# Fitting a nanobody to a MarR family regulator

How does a binder grip a surface where oily side chains sit beside charges and exposed backbone? It must cover the hydrophobic groups without leaving polar ones stripped of water and short of partners. That is the problem on our target, a MarR family transcriptional regulator from Pseudomonadota.

The target sequence: MPVHYFTDFMMDTAMLQTESSARRNFAIQLGQTTRLWRRVIDRELQPYGLTQAAWLPLLFIARGDAPIHQKALAESLGLDASAVVRVLDNLQKQGVIERREGNDRRFKEIHLTESGIALVNRVELIAAQVRNQALEGVSEQDIQQVSRVIGQVIDNLSQTESRQS

The starting nanobody: EVQLQASGGGLVQAGGSLRLSCAASGSNYIRESMAWYRQSPGKERELVAKSAKYEKFYADSVKGRFTISNDAAKNTVDLQMNSLKPEDTAVYYCNAKIIYPSLFGLYERDVWGQGTQVTVSS

Predicted complex (target, then binder):
Amino acid sequence: MPVHYFTDFMMDTAMLQTESSARRNFAIQLGQTTRLWRRVIDRELQPYGLTQAAWLPLLFIARGDAPIHQKALAESLGLDASAVVRVLDNLQKQGVIERREGNDRRFKEIHLTESGIALVNRVELIAAQVRNQALEGVSEQDIQQVSRVIGQVIDNLSQTESRQS
Amino acid sequence: EVQLQASGGGLVQAGGSLRLSCAASGSNYIRESMAWYRQSPGKERELVAKSAKYEKFYADSVKGRFTISNDAAKNTVDLQMNSLKPEDTAVYYCNAKIIYPSLFGLYERDVWGQGTQVTVSS
Repeated sequence: MPVHYFTDFMMDTAMLQTESSARRNFAIQLGQTTRLWRRVIDRELQPYGLTQAAWLPLLFIARGDAPIHQKALAESLGLDASAVVRVLDNLQKQGVIERREGNDRRFKEIHLTESGIALVNRVELIAAQVRNQALEGVSEQDIQQVSRVIGQVIDNLSQTESRQS
Repeated sequence: EVQLQASGGGLVQAGGSLRLSCAASGSNYIRESMAWYRQSPGKERELVAKSAKYEKFYADSVKGRFTISNDAAKNTVDLQMNSLKPEDTAVYYCNAKIIYPSLFGLYERDVWGQGTQVTVSS
């Protein structure tokens, strides 16, 4: 083993010995928060027949400022095209979306039906209710401070990803 | 990562016209709305015009004179400014509200472009 690698390893180990428990636990607590929050939302949406695989694409269709077609939706979500096809076919069978001819005749635009709009409104209401429950007793000042901190962490991680890709 | 580039500013005489353009770049997001803001020295930044899915908004001071438009082919949002007045002199900023997927639904973020100077001489 090269001497260079031994030196780097010893420095990394020393960092672990001086690390506070708050720093070590930070990512773990974020992960737990995310899993619990998502599980609560999914449970509340279960009576409507929605999983995250379905309601996330549905919200994207509803919220964008222009009509979207299937390929663009998959790209925007960072999802495999075949997975998006299955979700959209199921939503169409449920009467939640429909495909309409747009300006480009090669591609059909994805639009919400009236029942789809109602379902999106329900999803947004449930998400807000879960947010209010999860943030009960948390001040607006603390929310803003945590948002700033998490924003910085996101920026740092995005920078690391750019250097390694 | 989304970046906005604003252009089209300059010097123009009162009554003249300018067209500002804001180009968006990046991937793995959906744009919810785009807007133009302006800021004169000593004043707070103010909303001038906003384009969203089903509606456009204009500040009262610019209604009838400014038109916001979306060019999907160029991935740009333009502000056509007609009948310009000296009080329209400001640095103009484009803004986009973008959304990303998250485990909780949609993560929203405001992204700002660099300003472009508009100067209207009397």

Every structure and every shift in binding here comes from computation, not measurement. Residues are numbered sequentially along each chain, without an antibody numbering scheme. Each round starts from the best design so far, the baseline, and is judged against it.

## Round 1: L103Y+F104L

Would you keep L103Y+F104L, in CDR3, or drop it? Keep it; predicted binding improves, and this becomes the baseline.

The binder's Leu103 and Phe104 both rest against target Thr34, with Phe104 also meeting target Trp37. Their replacements preserve those contacts and both reach target Arg38, while Tyr103 adds backbone hydrogen bonds to target Arg38 and Gln52. The broader grip plausibly helps, though we cannot credit either replacement alone.

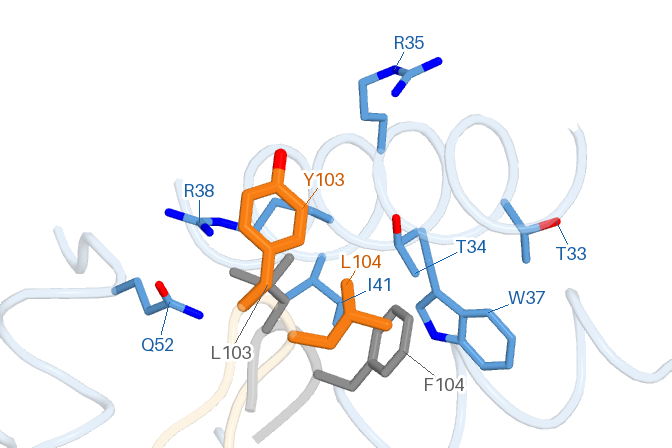
L103Y+F104L, with old side chains gray, new ones orange, and target residues including Thr34, Trp37, Arg38 and Gln52 blue. Throughout, dashed lines are the polar contacts of just the one model drawn; only those that persist from model to model count as bonds in the text.

## Round 2: Y29R+A52F

Should Y29R+A52F raise or lower binding? Neither; predicted binding is about the same, so the baseline stays.

In CDR1, Arg29 hydrogen-bonds with target Ser76, as the tyrosine does. In CDR2, Ala52 only grazes target Asp65, and Phe52 finds no steady partner. Elsewhere, new hydrogen bonds to target Glu75 and Ser76 may offset losses that include binder Arg31's salt bridge to target Asp65.

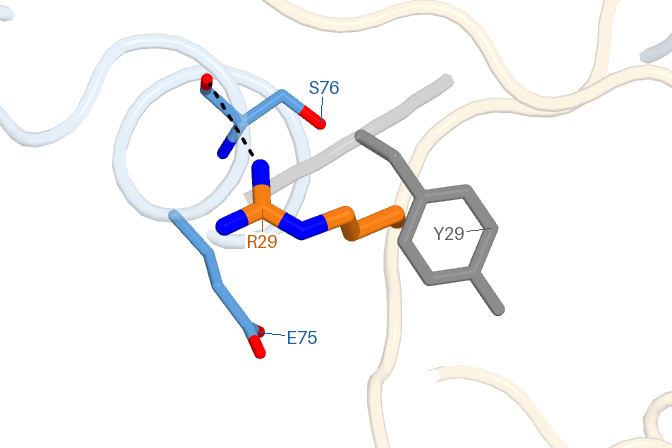
Y29R beside target Glu75 and Ser76.

## Round 3: L106E

We need a binder at least as good as the baseline. Does L106E clear that bar? No, it is predicted to fall far short.

Leu106 in CDR3 nestles among target Leu56, Leu59, Phe60 and Arg63. With glutamate, the model yields no reliable arrangement to inspect. Burying a carboxylate in this largely oily patch probably costs more than the nearby arginine can repay.

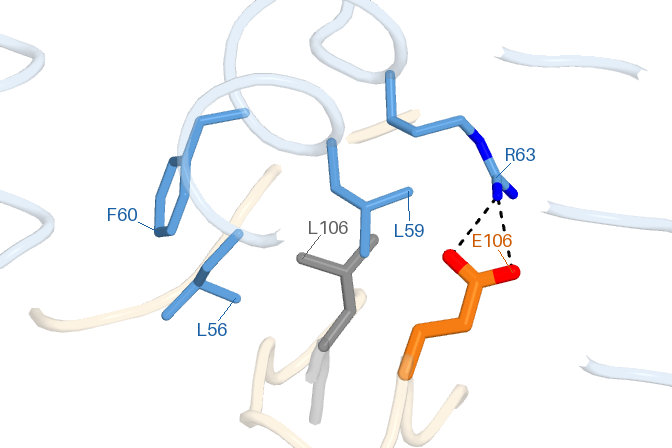
L106E among target Leu56, Leu59, Phe60 and Arg63.

## Round 4: Y100R

Is Y100R an upgrade or a downgrade? A predicted upgrade, and it joins the baseline.

Tyrosine and arginine at this CDR3 position both merely brush target Phe60. The replacement adds a positive charge, but the contacts do not explain the gain.

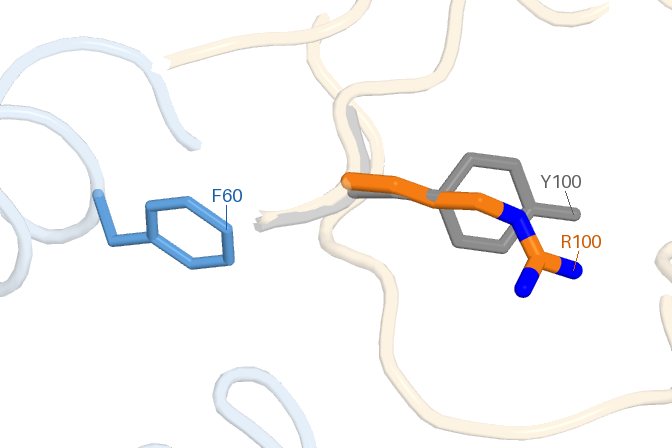
Y100R near target Phe60.

## Round 5: Y103D+L104S

Would you expect Y103D+L104S to keep, gain or lose binding? It is expected to lose binding, so we set it aside.

Binder Asp103 retains the backbone hydrogen bond to target Arg38, but gives up the tyrosine's packing and the bond to target Gln52. Ser104 only skims the surface that leucine covers. Together, these short polar side chains seem to leave too little contact around target Thr34 and Trp37.

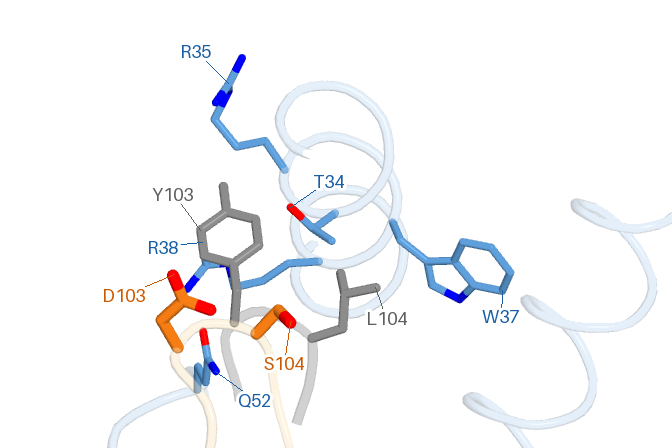
Y103D+L104S with target Thr34, Trp37, Arg38 and Gln52.

## Round 6: P101A+L104F

Does binding get better or worse with P101A+L104F? Far worse, by prediction, and the baseline holds.

Binder Pro101 lies against target Phe60 and Leu77; alanine keeps only Phe60. Phe104 trades target Arg38 for Thr33, and binder Tyr103 loses its backbone hydrogen bond to Arg38. The bulkier ring may displace the loop, but losing proline could contribute too.

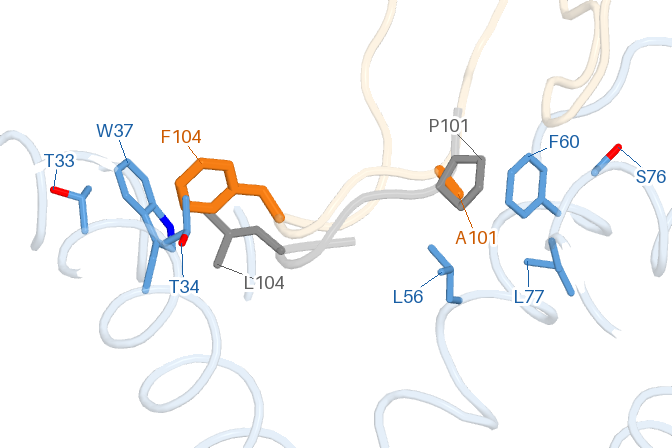
P101A+L104F with target Thr33, Thr34, Trp37, Phe60 and Leu77.

## Round 7: K53F

Do we keep K53F or drop it? Drop it; modelled binding suffers badly.

Lys53 in CDR2 hydrogen-bonds to the backbone of target Ile61 and Ala62 and lies along Gly64 and Asp65. Phenylalanine instead meets the target loop at Asp65, Ala66 and Pro67. Carbonyls at a helix end welcome hydrogen-bond donors, and a phenyl ring offers none, which probably explains the loss.

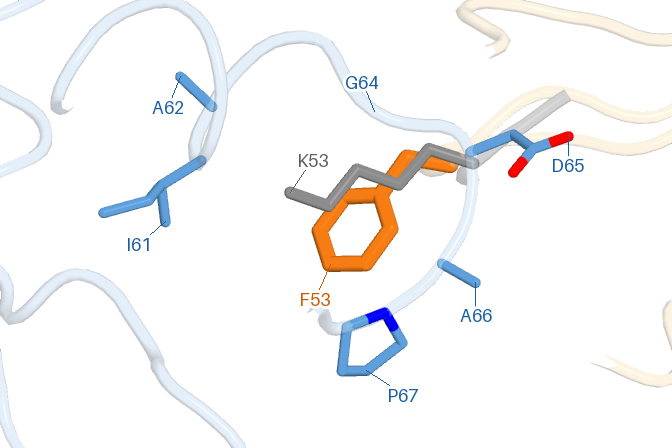
K53F beside target Ile61, Ala62 and Gly64 through Pro67.

## Round 8: P101A+Y103H

Relative to the baseline, would P101A+Y103H raise or lower binding? Lower it, the prediction says, so neither replacement stays.

Binder Ala101 keeps target Phe60 but exchanges Leu77 for Leu56. His103 preserves the backbone hydrogen bonds and the contact with target Thr34, yet its smaller ring no longer leans on target Arg38. Either change in packing could be responsible.

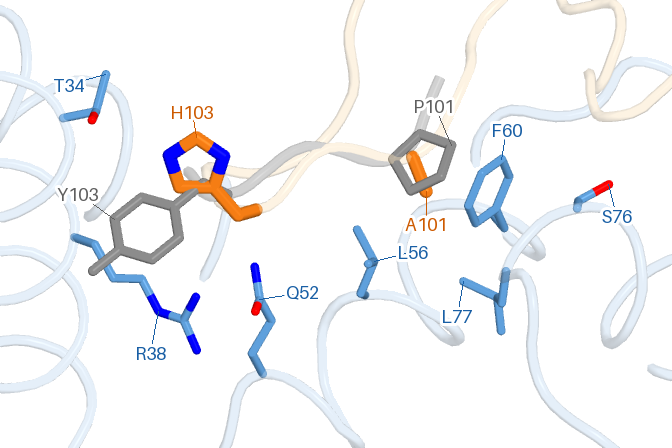
P101A+Y103H with target Thr34, Arg38, Gln52, Leu56, Phe60 and Leu77.

## Round 9: G105T

Is G105T likely to keep, gain or lose binding? It is predicted to lose binding, and glycine stays.

Gly105 in CDR3 sits lightly by target Gln52, Trp55 and Leu56. Threonine presses against Trp55, and binder Leu104 gains a backbone hydrogen bond to Gln52, but binder Leu106 loses Leu56. A branched side chain may reshape the loop at its neighbor's expense.

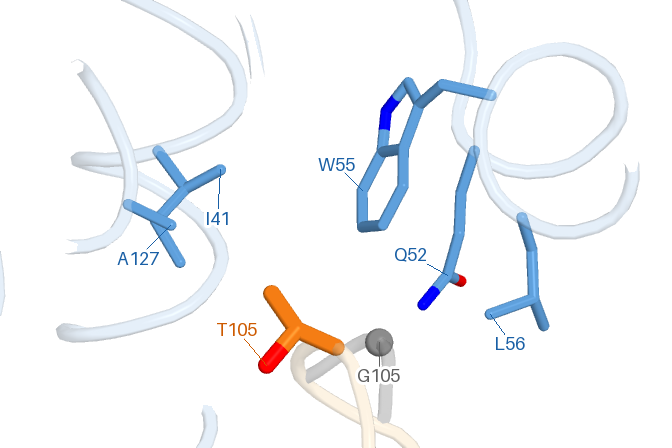
G105T near target Gln52, Trp55 and Leu56.

## Round 10: E32V+P101A

Is E32V+P101A an upgrade or a downgrade? Neither; it is a predicted sideways move, leaving the baseline unchanged.

In CDR1, Val32 still touches target Arg63 but cannot form glutamate's salt bridge. Binder Ala101 makes only glancing contact with target Phe60 and Leu77, while binder Ile30 picks up target Ile68. The losses may be cheap here, or the replacements may offset each other.

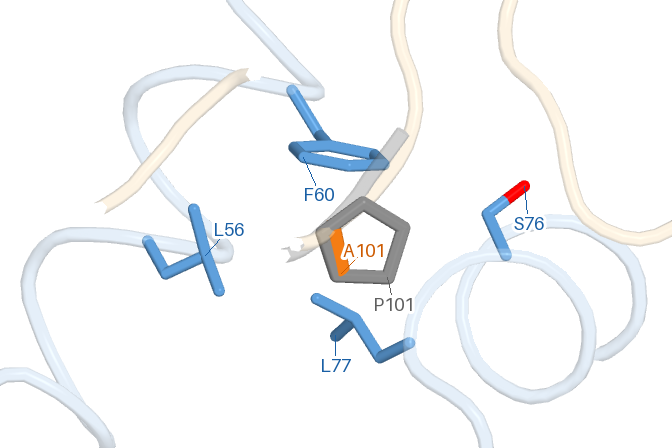
P101A with target Leu56, Phe60, Ser76 and Leu77.

## Round 11: I30L

Does I30L at least match the baseline? No, its computed binding falls short.

Both isomers contact target Phe60 and Gly64. With leucine, however, binder Tyr29 loses its backbone hydrogen bond to target Ser76, although binder Pro101 gains target Leu56. Moving the side chain's branch point may nudge CDR1 into a poorer position.

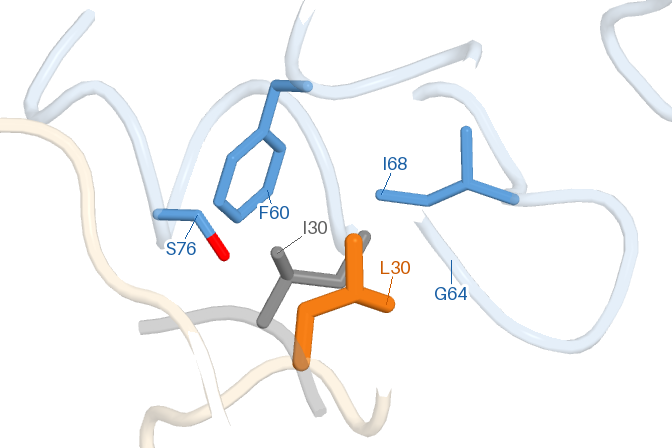
I30L with target Phe60, Gly64, Ile68 and Ser76.

## Round 12: P101I

Can you tell me whether binding gets worse or better with P101I? Much worse, according to the prediction, so proline stays.

Binder Ile101 retains target Phe60 and Leu77 and even adds Leu56, so the contacts alone do not explain the drop. Perhaps proline's compact ring suits a loop shape that alanine can sometimes manage and bulky isoleucine cannot.

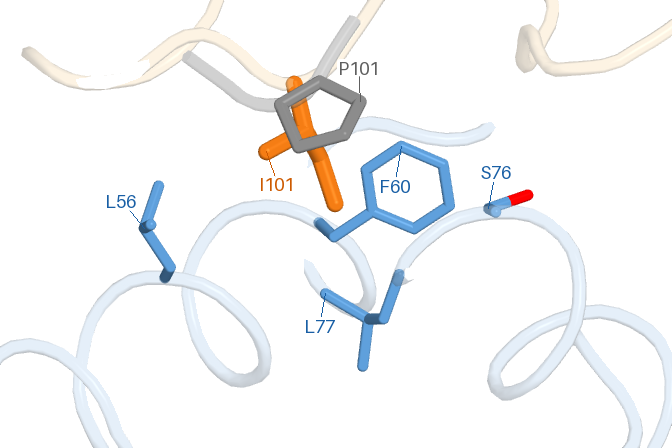
P101I among target Leu56, Phe60, Ser76 and Leu77.

## Round 13: I30N+E32V

Would you keep I30N+E32V or drop it? Keep it; computed binding improves, giving us a new baseline.

Binder Ile30 contacts target Phe60 and Gly64. Asparagine lets go of Gly64 but stays against Phe60 and hydrogen-bonds to its backbone. Val32 gives up the salt bridge to target Arg63, and binder Lys53 loses its bond to target Ile61. The amide's new bond is a plausible source of the gain, though neither replacement is tested alone.

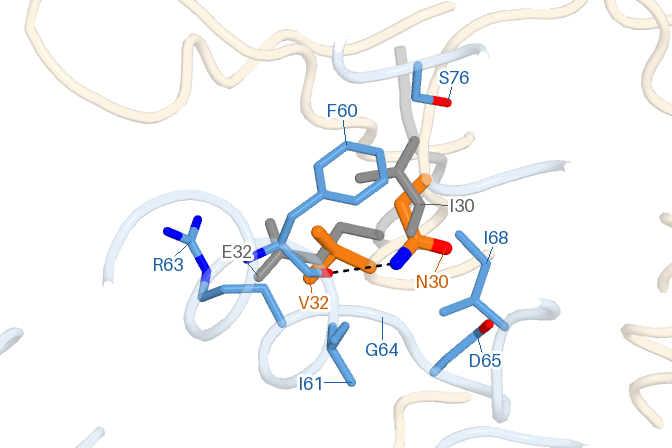
I30N+E32V with target Phe60, Ile61, Arg63, Gly64 and Asp65.

## Round 14: Y29L+L104F

Should Y29L+L104F raise or lower binding? It is expected to lower it sharply, and we retain the baseline.

Binder Tyr29 only grazes target Phe60 and Ser76, and leucine has no lasting contact. Phe104 meets the same target residues as Leu104, while binder Ile99 loses target Arg63. These modest changes hardly explain so large a drop. L104F also appears in round 6, which casts suspicion on it without isolating it.

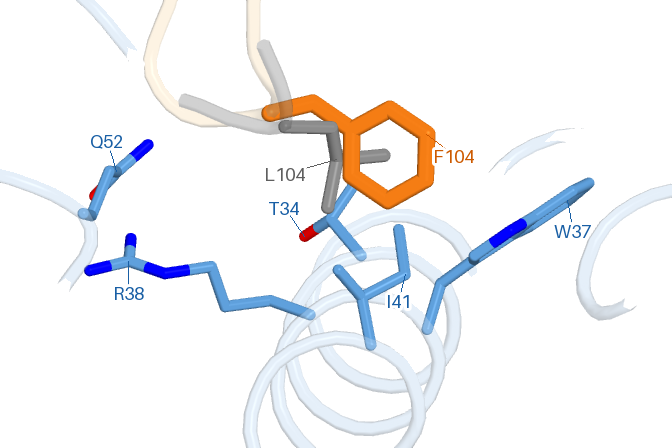
L104F beside target Thr34, Trp37 and Arg38.

## Round 15: R31Y

Will R31Y keep, gain or lose binding? It is predicted to lose a great deal, so arginine stays.

Arg31 in CDR1 holds target Asp65 through packing, a salt bridge and a hydrogen bond between backbones. Tyrosine preserves only the backbone bond. New contacts from binder Lys53 and Pro101 do not compensate, suggesting that arginine's charge and fit matter here.

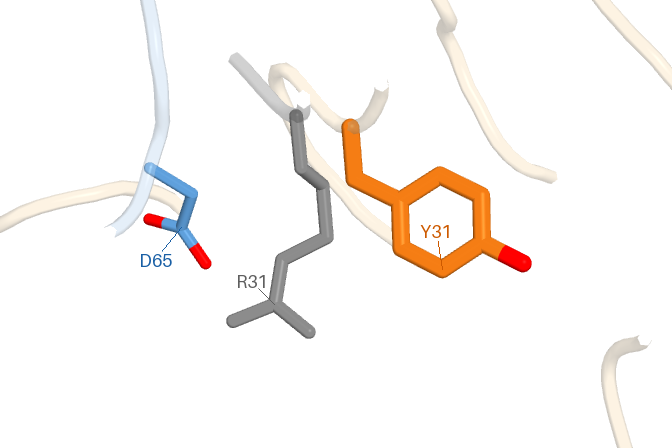
R31Y beside target Asp65.

## Round 16: N30I+R31Y

Is N30I+R31Y an upgrade or a downgrade? A large predicted downgrade, and the baseline stands.

Binder Ile30 touches target Phe60 and Ile68 but lacks asparagine's hydrogen bond, while Tyr31 again forfeits the salt bridge and packing with target Asp65. Since R31Y alone fares so poorly, we learn only that restoring isoleucine does not rescue it.

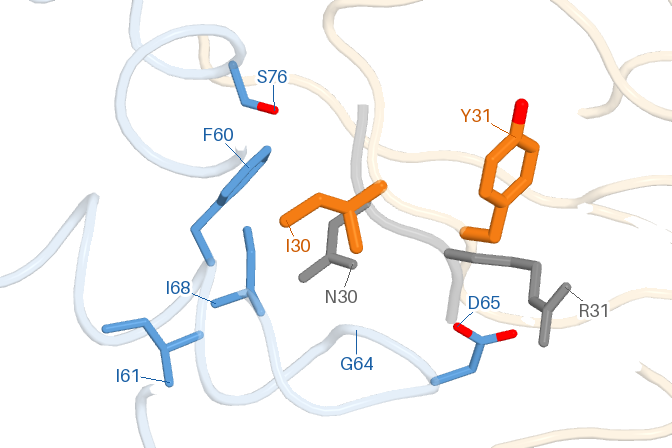
N30I+R31Y with target Phe60, Asp65 and Ile68.

## What does this target want?

The best design is that of round 13, carrying I30N+E32V+Y100R+L103Y+F104L. Its predicted binding is far better than the starting nanobody's, and its interface is modelled with confidence.

Its sequence: EVQLQASGGGLVQAGGSLRLSCAASGSNYNRVSMAWYRQSPGKERELVAKSAKYEKFYADSVKGRFTISNDAAKNTVDLQMNSLKPEDTAVYYCNAKIIRPSYLGLYERDVWGQGTQVTVSS

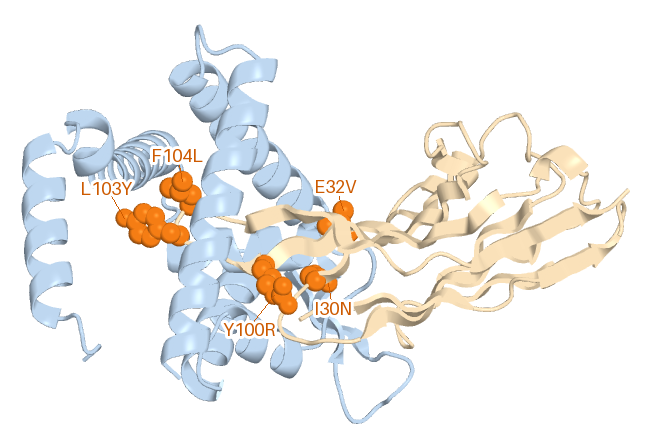
The final complex, with the target pale blue, the binder pale orange, and side chains that differ from the start as orange spheres.

Along the target's helices, the predictions favor a closely fitted, largely hydrophobic CDR3. Binder Leu106, Pro101 and Ile99 gather around target Phe60, with Gly105 preferred to threonine. Binder Tyr103 and Leu104 together cover target Thr34, Trp37 and Arg38, and binder Glu108, never varied, pairs with target Arg63. Binder Arg100 is favored for reasons the contacts leave open.

Around the target's loop, the predictions favor polar partners: binder Arg31 for target Asp65, and Lys53 and Asn30 for exposed backbone, the asparagine in company with Val32. The salt bridge from binder position 32 appears dispensable.

They disfavor a negative charge at binder position 106, the aromatics tried at 31 and 53, branched side chains at 101 and 105, leucine at 30, short polar residues at 103 and 104 together, and possibly phenylalanine at 104. An added contact, as rounds 9 and 12 show, need not mean better predicted binding.